# Mutating a minibinder against a DUF6894 domain-containing protein

Target, a DUF6894 domain-containing protein from Methylobacteriaceae: MPRYFFDTHDGEFHRDDEGSEQADFEAARKEAMIFLPEVARWEIPKDGDHRSFSVFVRDESGAIVYTGTLTYSGLRLTSAG

Starting design, a 78-residue minibinder: SNMSIDEAADFMRELAAIYFSNKKEFRELARELIEILEEEGGNPELIEKAKEALKAGDLRATHDYLAELYDQFAARLQ

Folding the sequences together gives this model.
Amino acid sequence: MPRYFFDTHDGEFHRDDEGSEQADFEAARKEAMIFLPEVARWEIPKDGDHRSFSVFVRDESGAIVYTGTLTYSGLRLTSAG
Amino acid sequence: SNMSIDEAADFMRELAAIYFSNKKEFRELARELIEILEEEGGNPELIEKAKEALKAGDLRATHDYLAELYDQFAARLQ
């Protein structure tokens, strides 16, 4: 099975030097898509109205073959009345 | 020992952060969280499944069972 490497950013950069075997590109893409909501679930409520989470999927050649980004922006609204 | 909902969330946050980048540390933290949740009276069926998944090296399943245990723990504490 091909090996893919998932470098992530959740406020800090996390390099994946080990990688993991995935059936194909679509399986690696799904792993990346699952990661983003999971990290956001735990990070957004911690205290952050402006958070950005990214994943960069590299293949065995070192090329980035997929990237995903999830951005949260919150704003307190005050009423005029 | 009593673990707060914030402490449990801190474990889950770290597990998510290192899921790809540090599988050794993931296993160590997951094992520790499983033991704490078991001591806090976590669902025995989910505890056993999390232990089995971790022993098998299935980190996706381990994480998913821990997230479910967290949800039940948080619901109890409101």

The site combined a helical stretch of the target, carrying aromatic F35 and W42 among charged residues, with strand residues F6 and T8 and a loop around H14. From binder helix 1, F20 lay against target F6, T8, D16, E31 and F35, while S21 touched target H14. Binder M12, R13 and Y70 gathered around target W42. Salt bridges joined binder D10, R13, K23, R60 and D71 to target K46, E43, D16, E31 and R41, respectively.

All structures and outcomes here were predicted by a model, and none was measured experimentally.

## F20P

F20P was expected to reduce affinity sharply relative to the starting design. In binder helix 1, proline still touched target F6, T8 and F35 but no longer reached D16 or E31. Proline lacks a backbone amide hydrogen and restricts the chain, so it may have distorted this end of the helix.

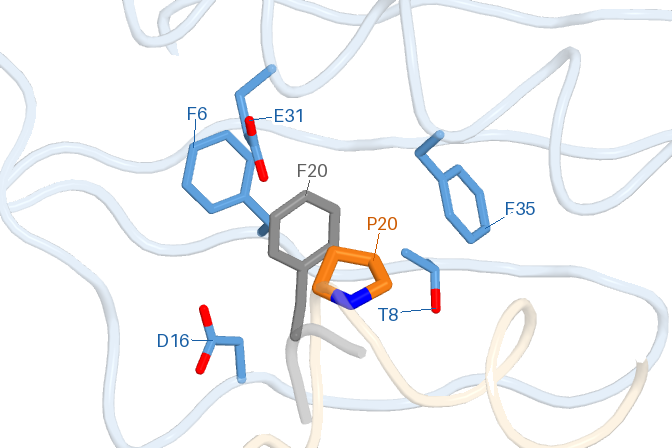
F20P is shown with the old side chain in gray, the new one in orange, and target F6, T8, D16, E31 and F35 in blue. Each close-up shows one of several predicted models, with close polar atoms joined by dashes; some don't hold up in repeat predictions, and the text doesn't count them.

## H63L

H63L was expected to enhance affinity and gave the best design so far. Like histidine, leucine in helix 4 rested against target E38. Binder R60 gained a salt bridge to E38, while binder K23 lost its bridge to target D16. The benefit may have been indirect, though this exchange did not clearly explain it.

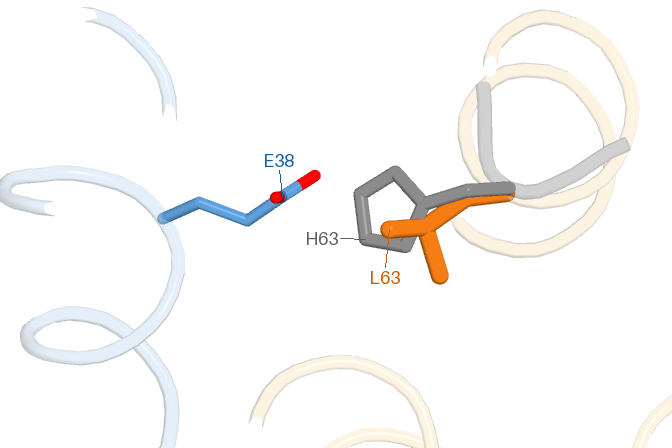
H63L is shown beside target E38.

## R13W

R13W, added to the H63L design, was predicted to cause a large loss of affinity. Tryptophan in helix 1 kept arginine's contacts with target W42 and E43, added K46 and hydrogen-bonded to E43. Despite these additions, a flexible, positive side chain probably suited acidic E43 better.

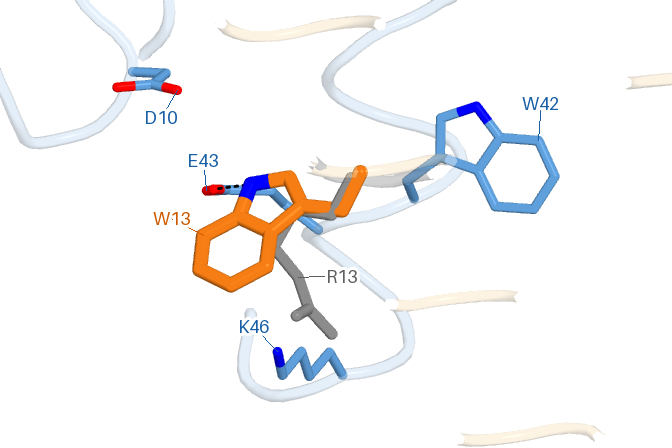
R13W is shown among target D10, W42, E43 and K46.

## A17Y

With A17Y, expected affinity stayed about the same, and the mutation was not kept. Alanine in helix 1 had only grazed target T8, D10 and H14, whereas tyrosine leaned on H14 and hydrogen-bonded to it. Binder Y19 engaged target E31 and binder K23 regained target D16, but binder S21 lost H14, perhaps offsetting the gains.

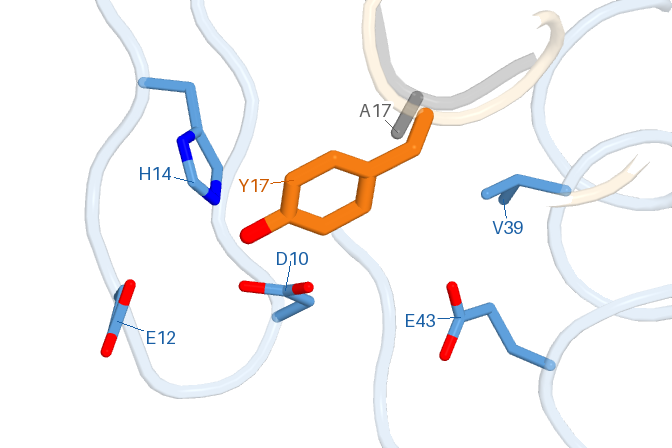
A17Y is shown with target D10, E12, H14, V39 and E43.

## F20V/S21Q

The pair F20V/S21Q was expected to reduce affinity greatly. In the best design so far, these helix 1 neighbors met target F6, E31 and F35 through F20, and target H14 through S21. The variant could not be placed reliably on the target, and this result alone could not separate the two mutations.

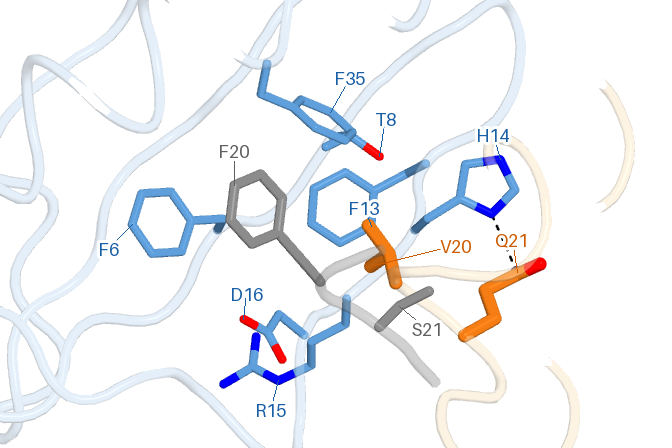
F20V/S21Q is shown near target F6, T8, H14, D16 and F35.

## R60F/Y70M

Predicted affinity fell steeply with R60F/Y70M. In helix 4, R60 had formed salt bridges with target E31 and E38, and Y70 had rested on target W42. No dependable binding geometry emerged for the variant. Losing the charge, the tyrosine ring or both could have been responsible.

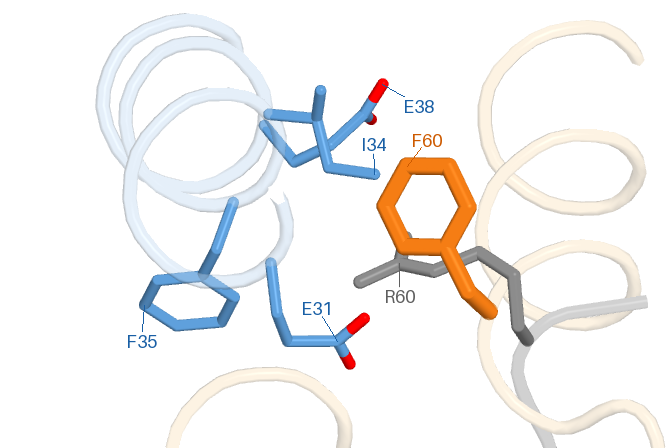
R60F is shown with target E31, I34, F35 and E38.

## R60L

R60L was expected to reduce affinity severely. Leucine made a nonpolar contact with target I34 but gave up the salt bridges to E31 and E38. This single mutation suggested that hydrophobic packing was a poor substitute for a positive charge facing those glutamates.

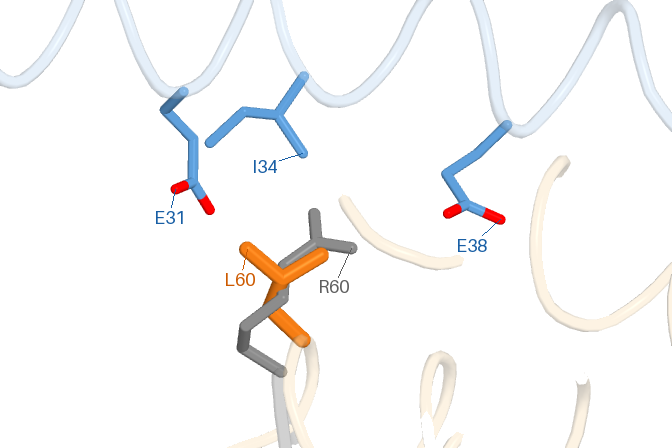
R60L is shown beside target E31, I34 and E38.

## F20V

F20V left predicted affinity essentially unchanged and was not carried forward. Valine preserved the contacts with target F6, E31 and F35. Binder A16, Y19 and S21 picked up target W42, F35 and D16, respectively, while binder R60 lost its bridge to E38. A smaller hydrophobic residue apparently sufficed, pointing to S21Q, or the combination, as the problem in F20V/S21Q.

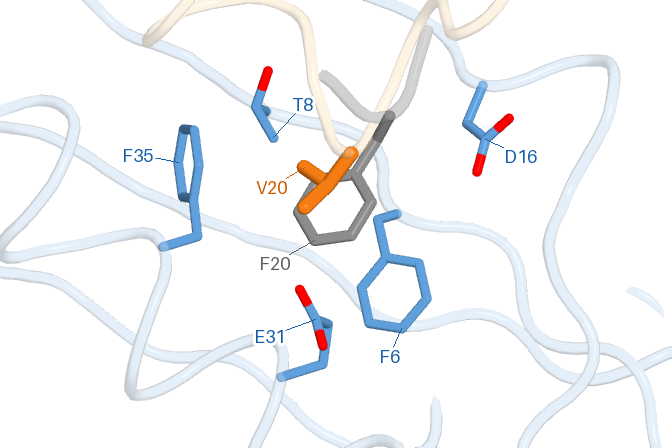
F20V is shown among target F6, T8, D16, E31 and F35.

## Y70L

For Y70L, the prediction was a large reduction in affinity. Tyrosine in helix 4 had lain against target W42, and the leucine variant had no trustworthy placement. Hydrophobicity alone seemed insufficient, possibly because a flat aromatic ring fitted the tryptophan better.

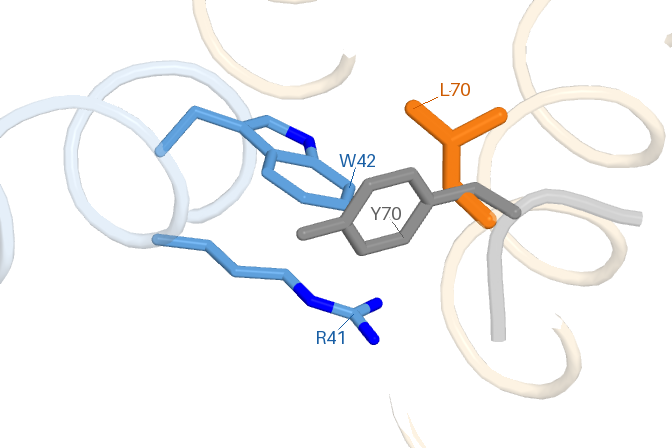
Y70L is shown next to target R41 and W42.

## L37A

L37A was expected to reduce affinity strongly. Neither residue at this helix 2 position made lasting contact with the target. Even so, binder R13 and Y70 lost target W42, and binder S21 lost H14, while binder Y19 and K23 gained hydrogen bonds to target E31 and S20. Leucine may have supported the fold that aligned the binding helices.

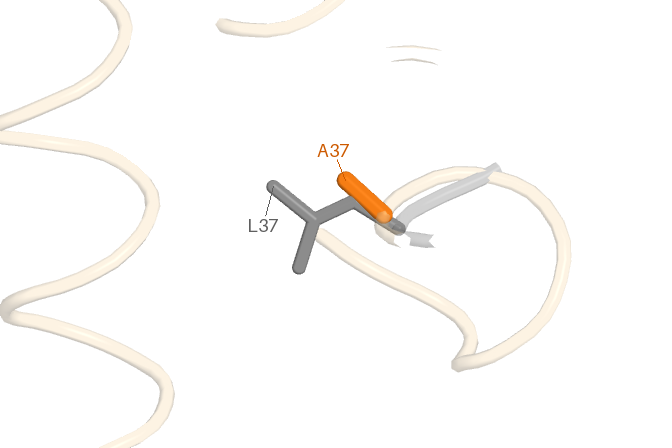
L37A is shown with no target residue close enough to be drawn.

## S21Y

S21Y made little difference to expected affinity and was set aside. Serine had touched target H14; tyrosine kept that contact, hydrogen-bonded to H14 and reached D16. Binder Y19 also gained a hydrogen bond to target E31, as did binder K23 to target S20 and the G19 backbone. Such bonds may merely have replaced bonds to water.

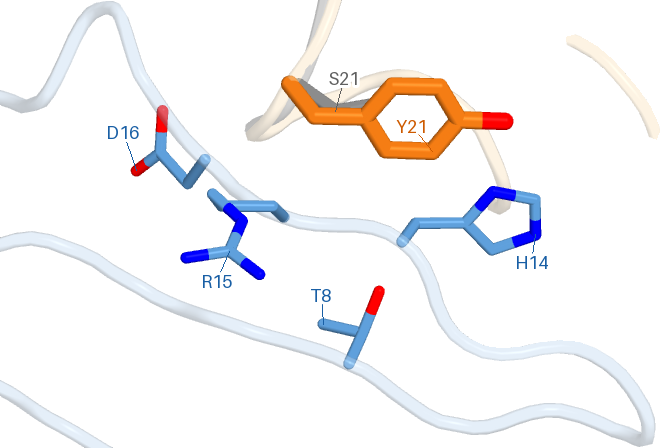
S21Y is shown with target T8, H14, R15 and D16.

## R13Y/K23H

Together, R13Y/K23H were expected to reduce affinity by a wide margin. Y13 retained target W42 and E43, added V39 and hydrogen-bonded to target D10. In helix 2, H23 kept lysine's contact with target E18 and added hydrogen bonding to it. Removing positive charges near acidic residues was a plausible cost, although neither mutation was tested alone.

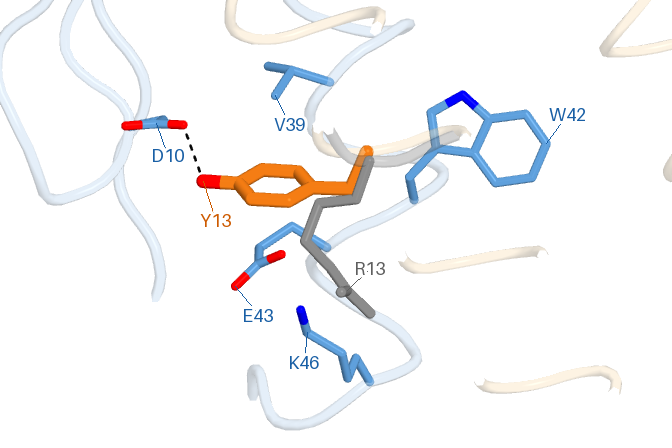
R13Y is shown among target D10, V39, W42, E43 and K46.

## D71W

D71W brought a steep drop in predicted affinity. Aspartate in helix 4 had formed a salt bridge with target R41, and the variant yielded no reliable complex. A bulky, neutral tryptophan could not supply that charge pairing, which probably contributed.

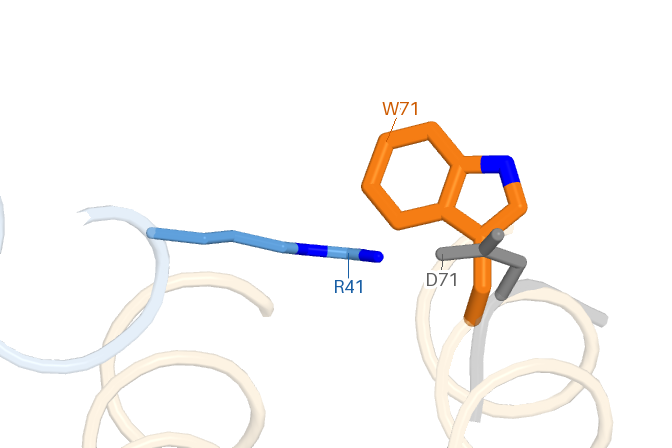
D71W is shown near target R41, with the variant laid onto the earlier design's pose.

## F20K/D71E

F20K/D71E was expected to reduce affinity greatly. Its position on the target was too uncertain to assign contacts. Lysine put a charge where phenylalanine had met target F6, E31 and F35, while glutamate lengthened the partner of target R41. Either a charge against aromatic rings or altered salt-bridge geometry might have hurt.

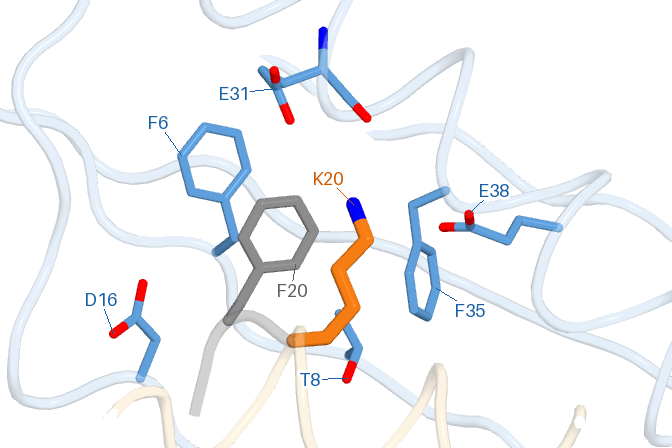
F20K is shown near target F6, T8, D16, E31, F35 and E38, with the variant laid onto the earlier design's pose.

## A9E

A9E was predicted to be roughly neutral for affinity and was not retained. Alanine in helix 1 had only brushed target W42. Glutamate made fuller contact with it but formed no salt bridge, and the extra packing seemed to offer little.

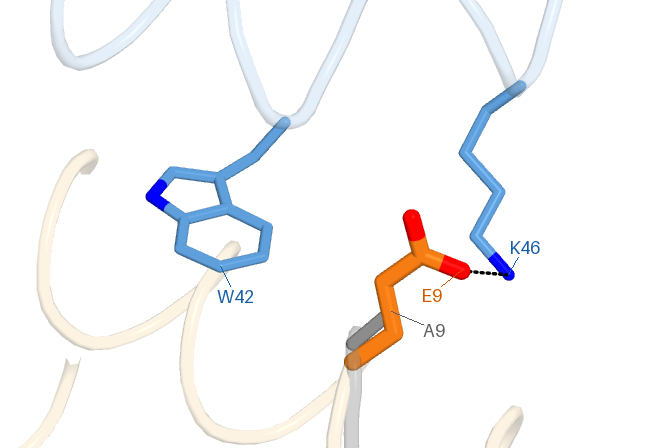
A9E is shown beside target W42 and K46.

## S21T

S21T was expected to enhance affinity and joined H63L in the best design so far. Threonine extended serine's contact with target H14 to R15 and D16. Binder K23 recovered its salt bridge to D16, and binder Y19 hydrogen-bonded to target E31. The added methyl group may have fitted this compact residue to the loop in a way that longer glutamine and tyrosine did not match.

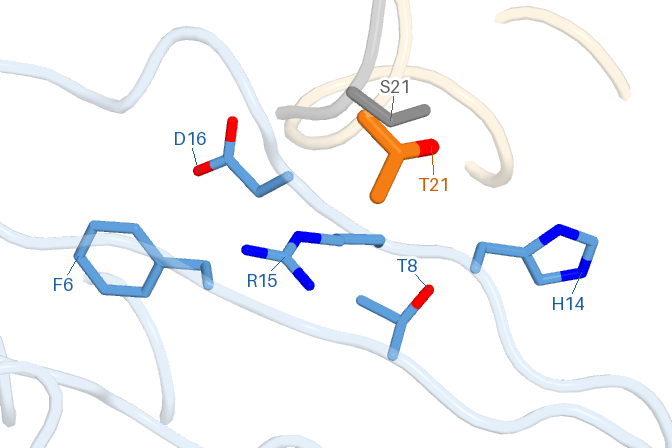
S21T is shown with target F6, T8, H14, R15 and D16.

## D71H

Made on the S21T/H63L design, D71H was expected to reduce affinity. The salt bridge to target R41 gave way to a glancing contact. As with tryptophan, the result suggested that this position benefited from a negative charge.

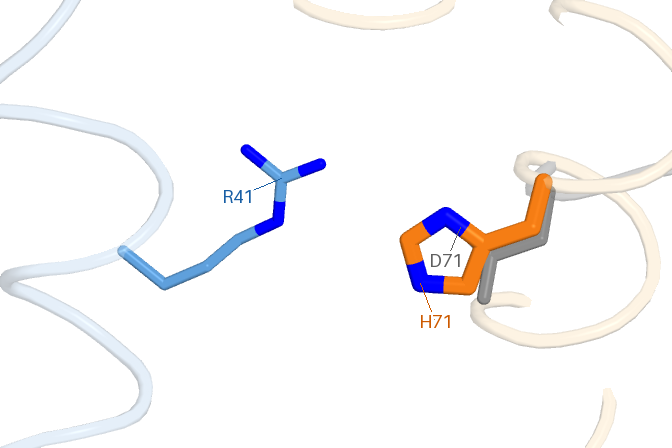
D71H is shown next to target R41.

## Y19R/L63H

Y19R/L63H was expected to enhance affinity, and both mutations were kept. In helix 1, arginine replaced tyrosine's hydrogen bond to target E31 with salt bridges to E31 and E38. The restored H63 touched target W42 as well as E38, while binder R60 lost its bridge to E38 and gained contact with target I34. Another positive charge plausibly suited the glutamates. Leucine had earlier been preferred at position 63, which hinted at R19 as the source of the gain, but neither mutation was isolated in this background.

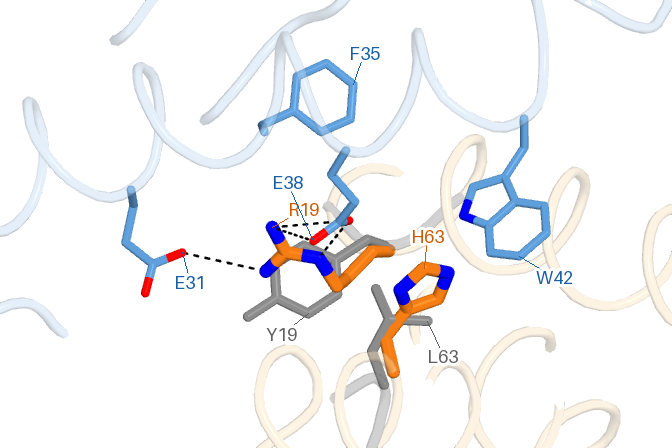
Y19R/L63H is shown with target E31, F35, E38 and W42.

## The final design and what the target favors

The best design overall differed from the start by Y19R/S21T, since position 63 had returned to histidine. It was expected to have much higher affinity than the start, and its interface was modelled with confidence.

Final design: SNMSIDEAADFMRELAAIRFTNKKEFRELARELIEILEEEGGNPELIEKAKEALKAGDLRATHDYLAELYDQFAARLQ

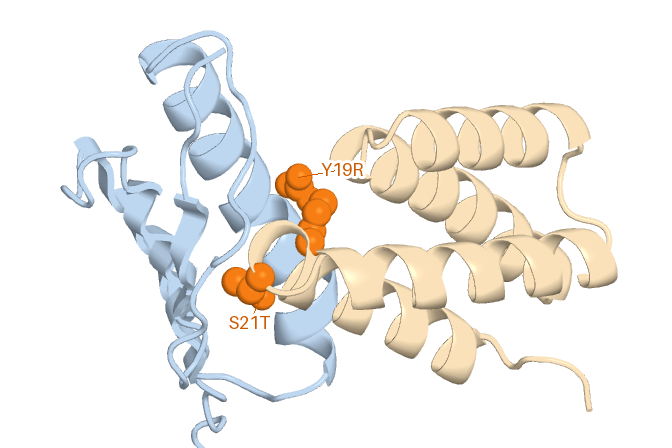
The final complex is shown with the target in pale blue, the binder in pale orange and the Y19R/S21T side chains as orange spheres.

The predictions favored matching the target's charges. That meant arginine at binder position 19 facing target E31 and E38, at 60 facing E31, and at 13 facing E43, along with aspartate at 71 facing target R41. Binder K23 and D10 also paired with target D16 and K46, although their individual contributions were not tested.

They also favored well-fitted packing: an aromatic residue at binder position 70, alongside M12 and R13, against target W42, and a hydrophobic one at 20 against target F6 and F35, where phenylalanine and valine fared similarly. Compact threonine at binder position 21 best suited the target loop from H14 to D16. Position 63 accommodated leucine or histidine beside target E38.

The predictions argued against proline at binder position 20, against trading the charges at 13, 60 or 71 for neutral bulk, and against trimming L37, even though it made no steady contact with the target. Additional contacts alone were an unreliable guide, since several variants gained them while predicted affinity stayed level or fell.